Researcher: The target is a bacterial 6-carboxy-5,6,7,8-tetrahydropterin synthase, with this sequence: MSSVFEIYVQTHFSAAHALNGYPGDCARVHGHNWIIDVFVRCRKLDDIGIGIDFRDIKKSVKNVLKGLDHFNLNDLPVFQDMNPTSENIARFLYRELSLQLNSDTATVSKVKVSETPGAGAFYWEEDI

The starting design is a 64-residue minibinder: RELTPEELRKLYQALYKEAVELIDNPKVSAADRKVLASYMLPFATGDSSGLEEAIAFIAKVRNQ

A model of the two together, with the target as the first chain:
């Protein structure tokens, strides 16, 4: 029998953005309290029943978000050729957190980025 | 000699994209991939610490 655990951490940051080419008010700079959910899959627990320590996930997320928090996201190098949409932010966070957290026993499975509590985007990469 | 803020952002974006391409390259060693990964967040967010060393490292990996 193969078991899978999925562990998550929710956090937030504050940043402004604008959507260039959007035919409405979102084309002007405006701010959100962005909600981030990071999901990590593991198949094994250690001797005390932990798959991956929540503190390790939180530390990596905090480190990544430090470069986004209180900025206008359109000013960041990564967003010079794309709008900082929930989708593009989710892809950026997914790839960066995967590089920091992935191991033989734990894998970032998806990231959710929400500009409001009721609207957000998931990003993950499927094996082919 | 010195880049404008806009020129610097474009340089960091180009370096970020190059690092992403190299990390996805299966011929890049695990050790080099780990070093490349350490540069990606600074490039993405415009952190200038160690920029010259990072550029030299990318050039080295690219020529292997």
């Amino acid at each position: 029998m193969s078991s899978v655990f999925e562990i998550y951490v929710q956090t937030h940051f504050s940043a402004a953005h604008a959507l260039n080419g959007y035919p409405g008010d979102c084309a002007r700079v405006h701010g959100h309290n962005w909600i981030i959910d990071v999901f990590v899959r593991c198949r094994k627990l250690d001797d005390i029943g932990i798959g991956i320590d929540f503190r390790d996930i939180k530390k990596s997320v905090k480190n990544v978000l430090k470069g986004l928090d209180h900025f206008n996201l359109n000013d960041l190098p990564v967003f010079q050729d794309m709008n900082p949409t929930s989708e593009n932010i989710a892809r950026f966070l997914y790839r960066e957190l995967s590089l920091q957290l992935n191991s033989d026993t734990a894998t970032v499975s998806k990231v959710k980025v929400s500009e409001t509590p009721g609207a957000g985007a998931f990003y993950w990469e499927e094996d082919i | 000699r010195e880049l404008t803020p806009e020129e610097l952002r474009k340089l960091y974006q180009a370096l970020y994209k190059e690092a992403v391409e190299l990390i996805d390259n299966p011929k890049v060693s695990a050790a080099d991939r780990k070093v490349l990964a350490s540069y990606m967040l600074p490039f993405a967010t415009g952190d200038s610490s160690g920029l010259e060393e990072a550029i030299a490292f990318i050039a080295k990996v690219r020529n292997q």

What does the site look like?

Modeller: It combines helical target residues, including V64, G67, F92, R95, E96 and L99, with a loop carrying P77, V78, Q80 and D81, so hydrophobic patches lie among charged groups. The structures and binding effects described here may be plausible, but all are computed rather than measured.

Researcher: With the starting design as the reference, what does R9->L do in the binder's first helix?

Modeller: Computed binding is about level, so the reference stays. Arginine lies against target D75 and Q80, while leucine touches P77 and Q80, and binder Q13 loses its packing with P77. The exchange seems to bring no net benefit.

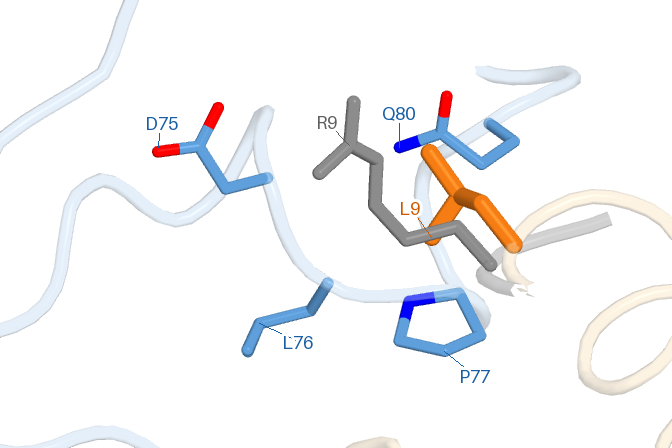
R9->L is shown with the old side chain in gray, the new one in orange, and target D75, L76, P77 and Q80 in blue. These views use one predicted model apiece and draw its polar contacts as dashes; the text follows the consensus of the predictions, so the two can differ.

Researcher: And G46->Y, in a binder loop?

Modeller: It is expected to reduce affinity sharply. Glycine only grazes target P77, and with tyrosine the binder cannot be placed reliably. The loop may need glycine's flexibility, or may lack room for a ring.

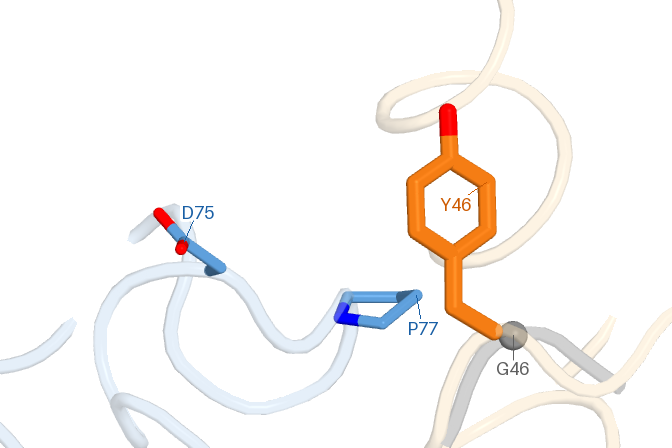
G46->Y is shown with target D75 and P77.

Researcher: What about M40->R/A44->Q in the second helix?

Modeller: That variant ranks far worse. In the reference, M40 rests on target L99, while A44 sits against V78 and F92 and forms a backbone-to-backbone hydrogen bond with V78. The variant has no dependable pose. Long polar side chains may suit these hydrophobic surfaces poorly, though neither mutation can be blamed separately.

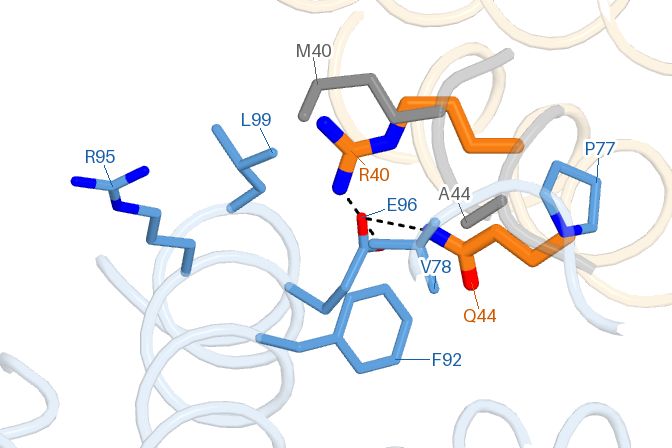
M40->R/A44->Q appears with target V78, F92, E96, L99 and their neighbours.

Researcher: How does D24->N fare in the first helix?

Modeller: It ranks about the same and is not kept. Neither side chain holds a steady contact with the target, so the charge seems unimportant in this reference.

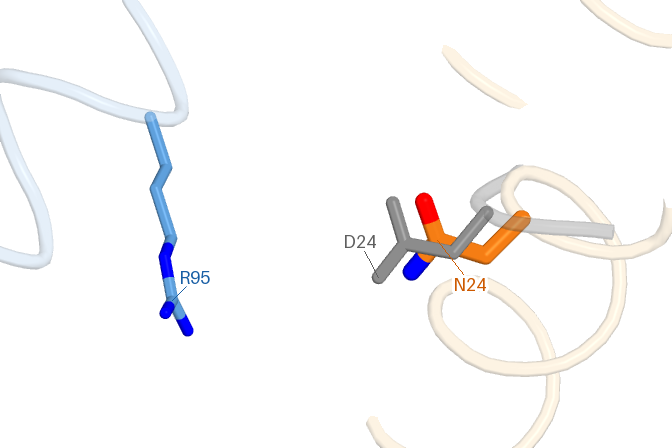
D24->N is shown with target R95.

Researcher: What happens with A44->Y alone?

Modeller: Computed binding drops steeply, and no reliable pose emerges. Alanine's methyl group probably lets the backbone come close enough to bond with target V78, whereas a bulky ring would crowd V78 and F92.

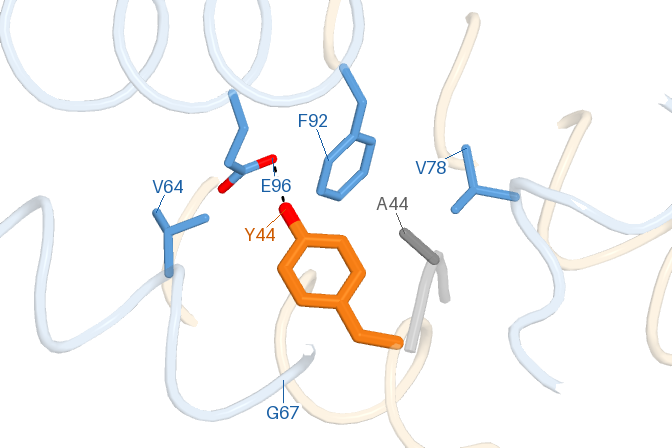
A44->Y is drawn among target V64, G67, V78, F92 and E96.

Researcher: And L41->N, in the same helix?

Modeller: It is expected to hurt. Leucine lies against target V64 and E96, and with asparagine the binder's placement is uncertain. A polar amide likely cannot replace that nonpolar packing, and is costly to bury without hydrogen-bond partners.

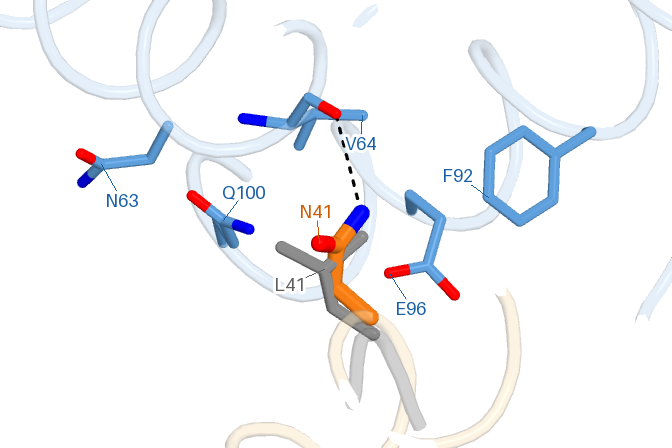
L41->N appears with target N63, V64, F92, E96 and Q100.

Researcher: What does I23->M do in the first helix?

Modeller: The prediction hardly moves, so isoleucine stays. Both side chains only brush target L99. Binder Q13 loses its packing with target D81, and binder Y16 with target F92, at no evident cost.

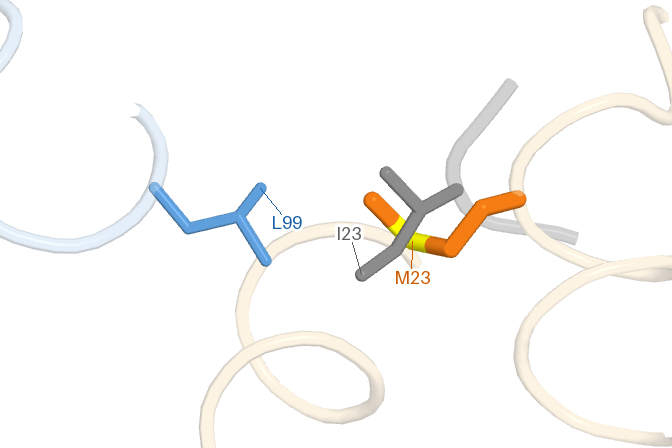
I23->M is shown with target L99.

Researcher: How about Q13->R/D24->A, also in that helix?

Modeller: The pair comes out level and is not carried forward. Arginine keeps glutamine's contacts with target P77 and Q80 but gives up D81, hydrogen bond included, and binder Y16 loses target F92. Position 24 has no steady partner either way. The bond to D81 looks dispensable.

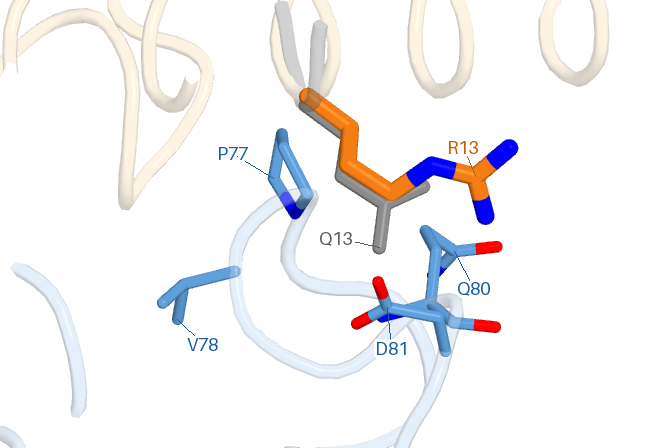
Q13->R is drawn with target P77, V78, Q80 and D81.

Researcher: And M40->H/L41->R?

Modeller: It comes out far behind in the prediction, with no trustworthy pose. The original side chains cover target L99, V64 and E96. Making both polar plausibly spoils that packing, although their separate effects are unknown.

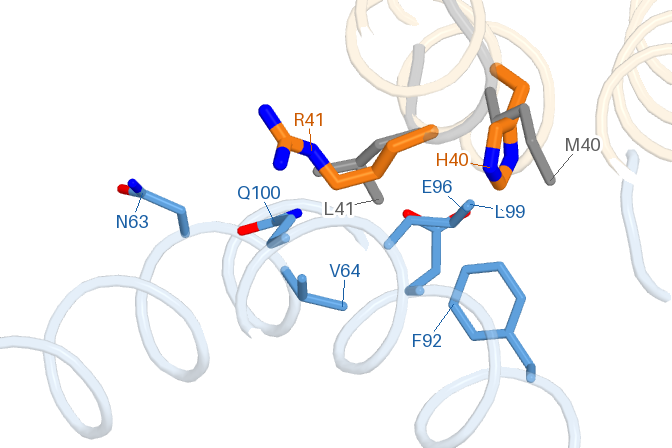
M40->H/L41->R appears with target V64, F92, E96, L99 and nearby residues.

Researcher: What of R9->Y/A37->R, which spans the first two helices?

Modeller: It is expected to hurt greatly. In the reference, R9 meets target D75 and Q80, and A37 meets L99. The variant cannot be positioned with confidence, so its contacts cannot show which mutation is responsible.

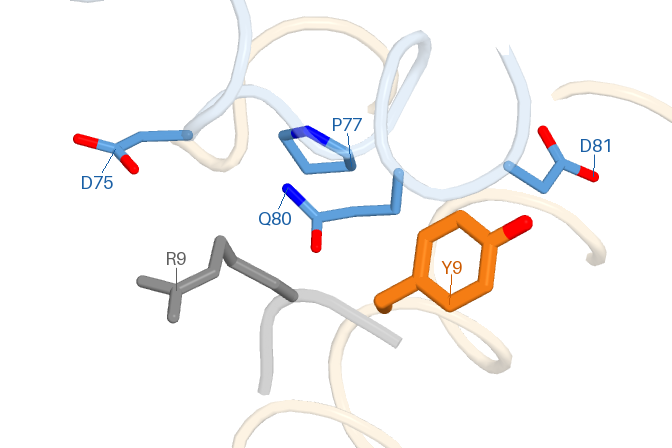
R9->Y is shown with target D75, P77, Q80 and D81.

Researcher: What does M40->T do?

Modeller: It is expected to enhance affinity, and this variant becomes the reference. Threonine keeps the contact methionine has with target L99 and adds a hydrogen bond to E96. Having both a methyl and a hydroxyl probably suits a spot where a hydrophobic residue adjoins an acidic one.

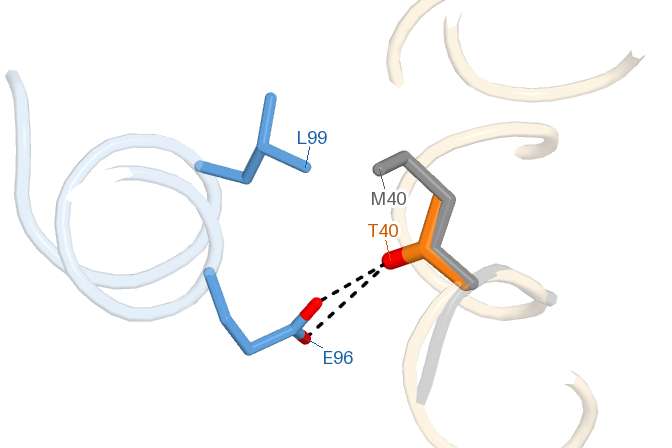
M40->T is shown with target E96 and L99.

Researcher: On that reference, what about R9->Y by itself?

Modeller: It ranks far worse. Tyrosine touches target P77 and Q80 in place of D75 and Q80, and binder Q13 no longer packs against target D81. Leucine makes the same switch of partners without penalty in the starting design, so the contacts do not explain a loss this large.

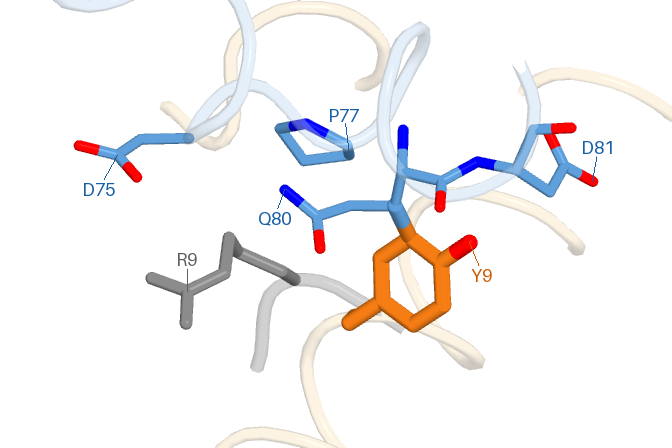
R9->Y is drawn beside target D75, P77, Q80 and D81.

Researcher: And A37->L, in the second helix?

Modeller: Computed binding goes down a long way. Both residues rest on target L99, so no lost partner accounts for it. My inference is that the helix needs a small side chain here to sit close to the target.

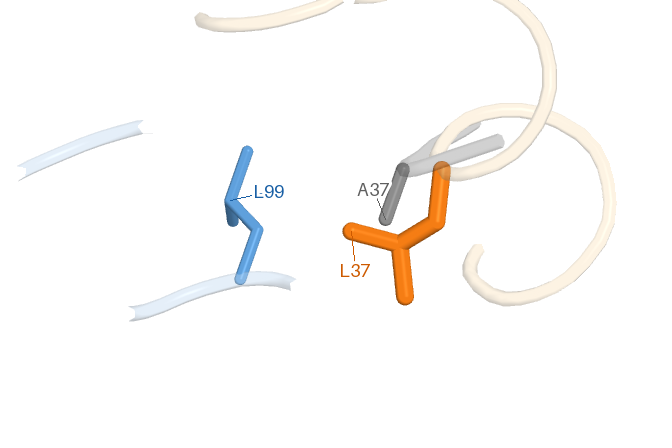
A37->L is shown with target L99.

Researcher: How does L8->R/A59->E fare, in the first and third helices?

Modeller: Predicted affinity is essentially unchanged, and neither mutation is kept. These positions have no lasting target contact before or after, which probably explains why they accept charges.

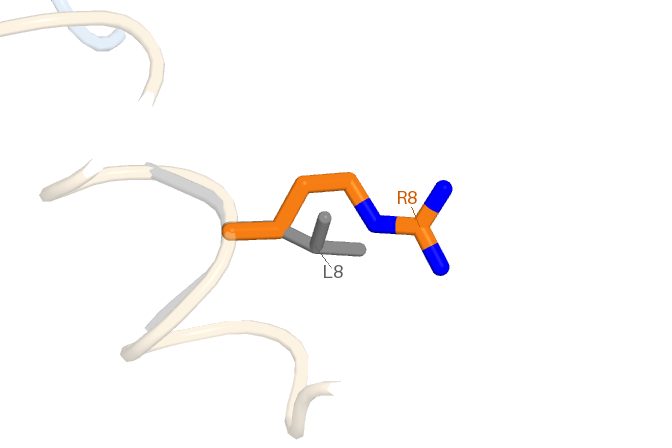
L8->R is shown with no target residue near enough to draw.

Researcher: What about V20->M in the first helix?

Modeller: It comes out ahead in the prediction and joins T40 in the reference. Valine has no steady contact, but the longer methionine reaches target R95 and L99. Binder D24 also gains a salt bridge with R95, so the benefit may come from both the packing and the charge pairing.

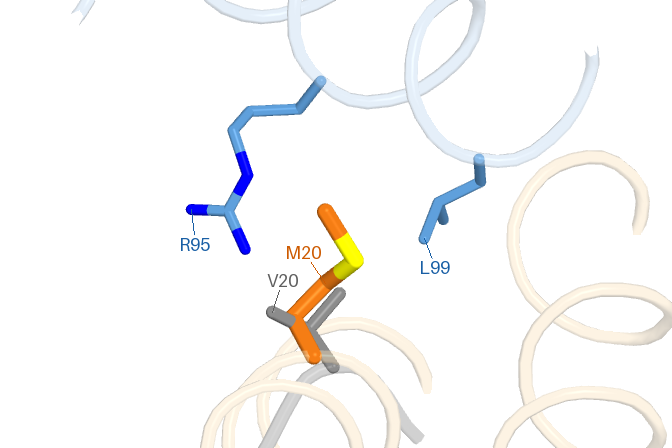
V20->M appears with target R95 and L99.

Researcher: And Q13->L/M20->Q?

Modeller: It ranks about level, leaving the reference as it is. Leucine exchanges target Q80 for V78 and still touches P77 and D81, without the hydrogen bond. Q20 only skims target L99, and the bridge from binder D24 to target R95 disappears. A gain at one position might offset a loss at the other, but this pair cannot establish that.

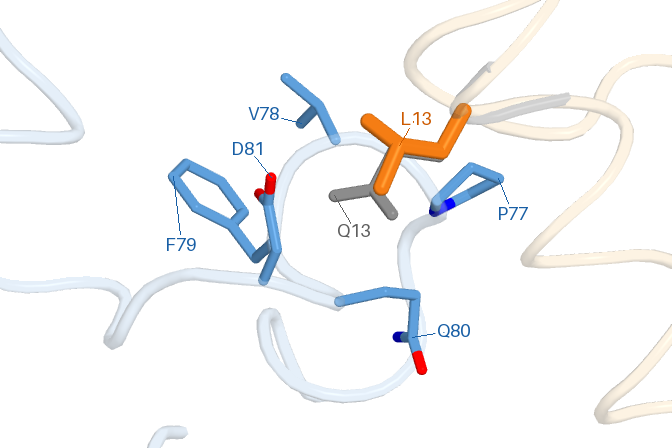
Q13->L is drawn with target P77, V78, F79, Q80 and D81.

Researcher: What happens with Y12->M/Q13->G, side by side in the first helix?

Modeller: Computed binding goes up, and both mutations enter the reference. Methionine takes over tyrosine's contact with target P77. Glycine barely reaches P77, giving up glutamine's packing and its hydrogen bond to D81. The contacts do not explain the gain. Less bulk may let the helix settle against the target loop, but neither mutation can take the credit alone.

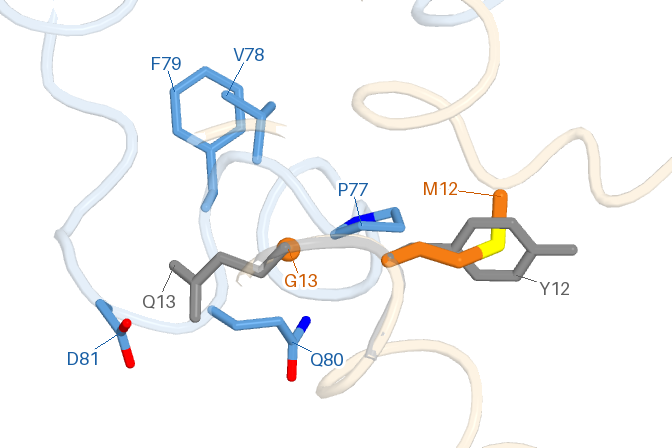
Y12->M/Q13->G appears with target P77, V78, F79, Q80 and D81.

Researcher: How about E21->A, further along that helix?

Modeller: It makes little difference to the prediction, so glutamate stays. Neither residue engages the target steadily.

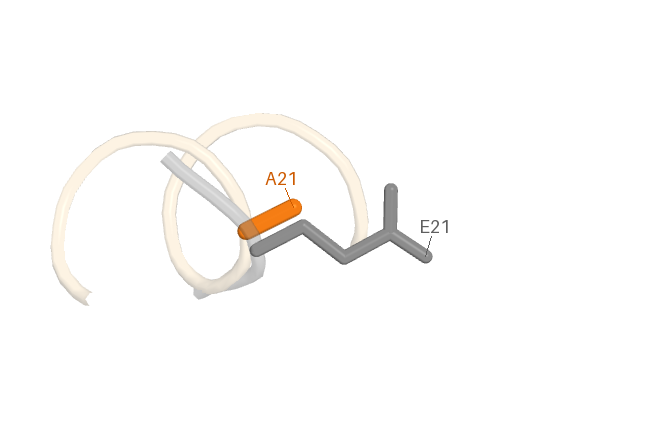
E21->A is shown without target residues, as none is close enough.

Researcher: And G13->N?

Modeller: It ranks about the same, and glycine is retained. Asparagine makes fuller contact with target P77 and restores a hydrogen bond to D81. That bond may only repay the cost of taking polar groups out of water.

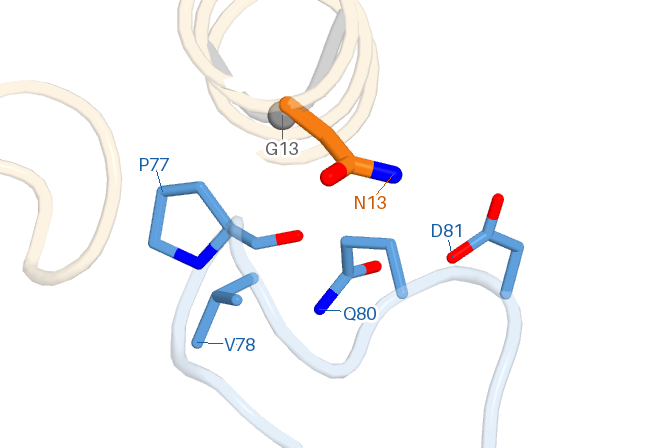
G13->N is shown with target P77, V78, Q80 and D81.

Researcher: Which design is best overall?

Modeller: The one carrying Y12->M/Q13->G/V20->M/M40->T. It ranks far better than the start and has a confidently predicted interface. Its sequence is: RELTPEELRKLMGALYKEAMELIDNPKVSAADRKVLASYTLPFATGDSSGLEEAIAFIAKVRNQ

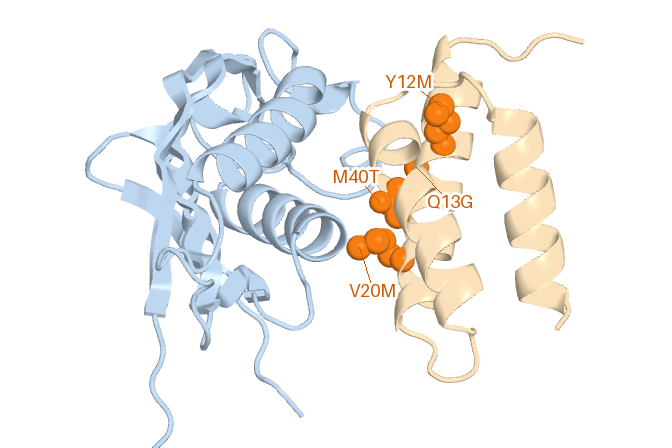
The whole final complex is shown with the target in pale blue, the binder in pale orange, and side chains that differ from the start as orange spheres.

Researcher: So what does this target want from a binder?

Modeller: The predictions favor a closely fitting second helix. That means small alanines at 37, against target L99, and at 44, against V78 and F92 with a backbone hydrogen bond to V78. Between them, threonine at 40 serves both target L99 and E96, and hydrophobic leucine at 41 covers V64 and E96.

On the first helix, they favor a long nonpolar side chain at 20 that reaches target R95 and L99, with binder D24 pairing with R95 and I23 also resting on L99. Along the target loop, binder M12 and G13 are favored as a pair, though position 13 accepts several residues and needs no hydrogen bond. Binder R9 lies against target D75 and Q80, and leucine is tolerated there in the starting design. The modelled interface also has binder Y16 on target V78 and F92, binder K17 in a salt bridge with target D81, and binder T45 on target G67, though no variant tests those positions.

The predictions argue against tyrosine at binder positions 9, 44 and 46, extra bulk at 37, and polar replacements for L41.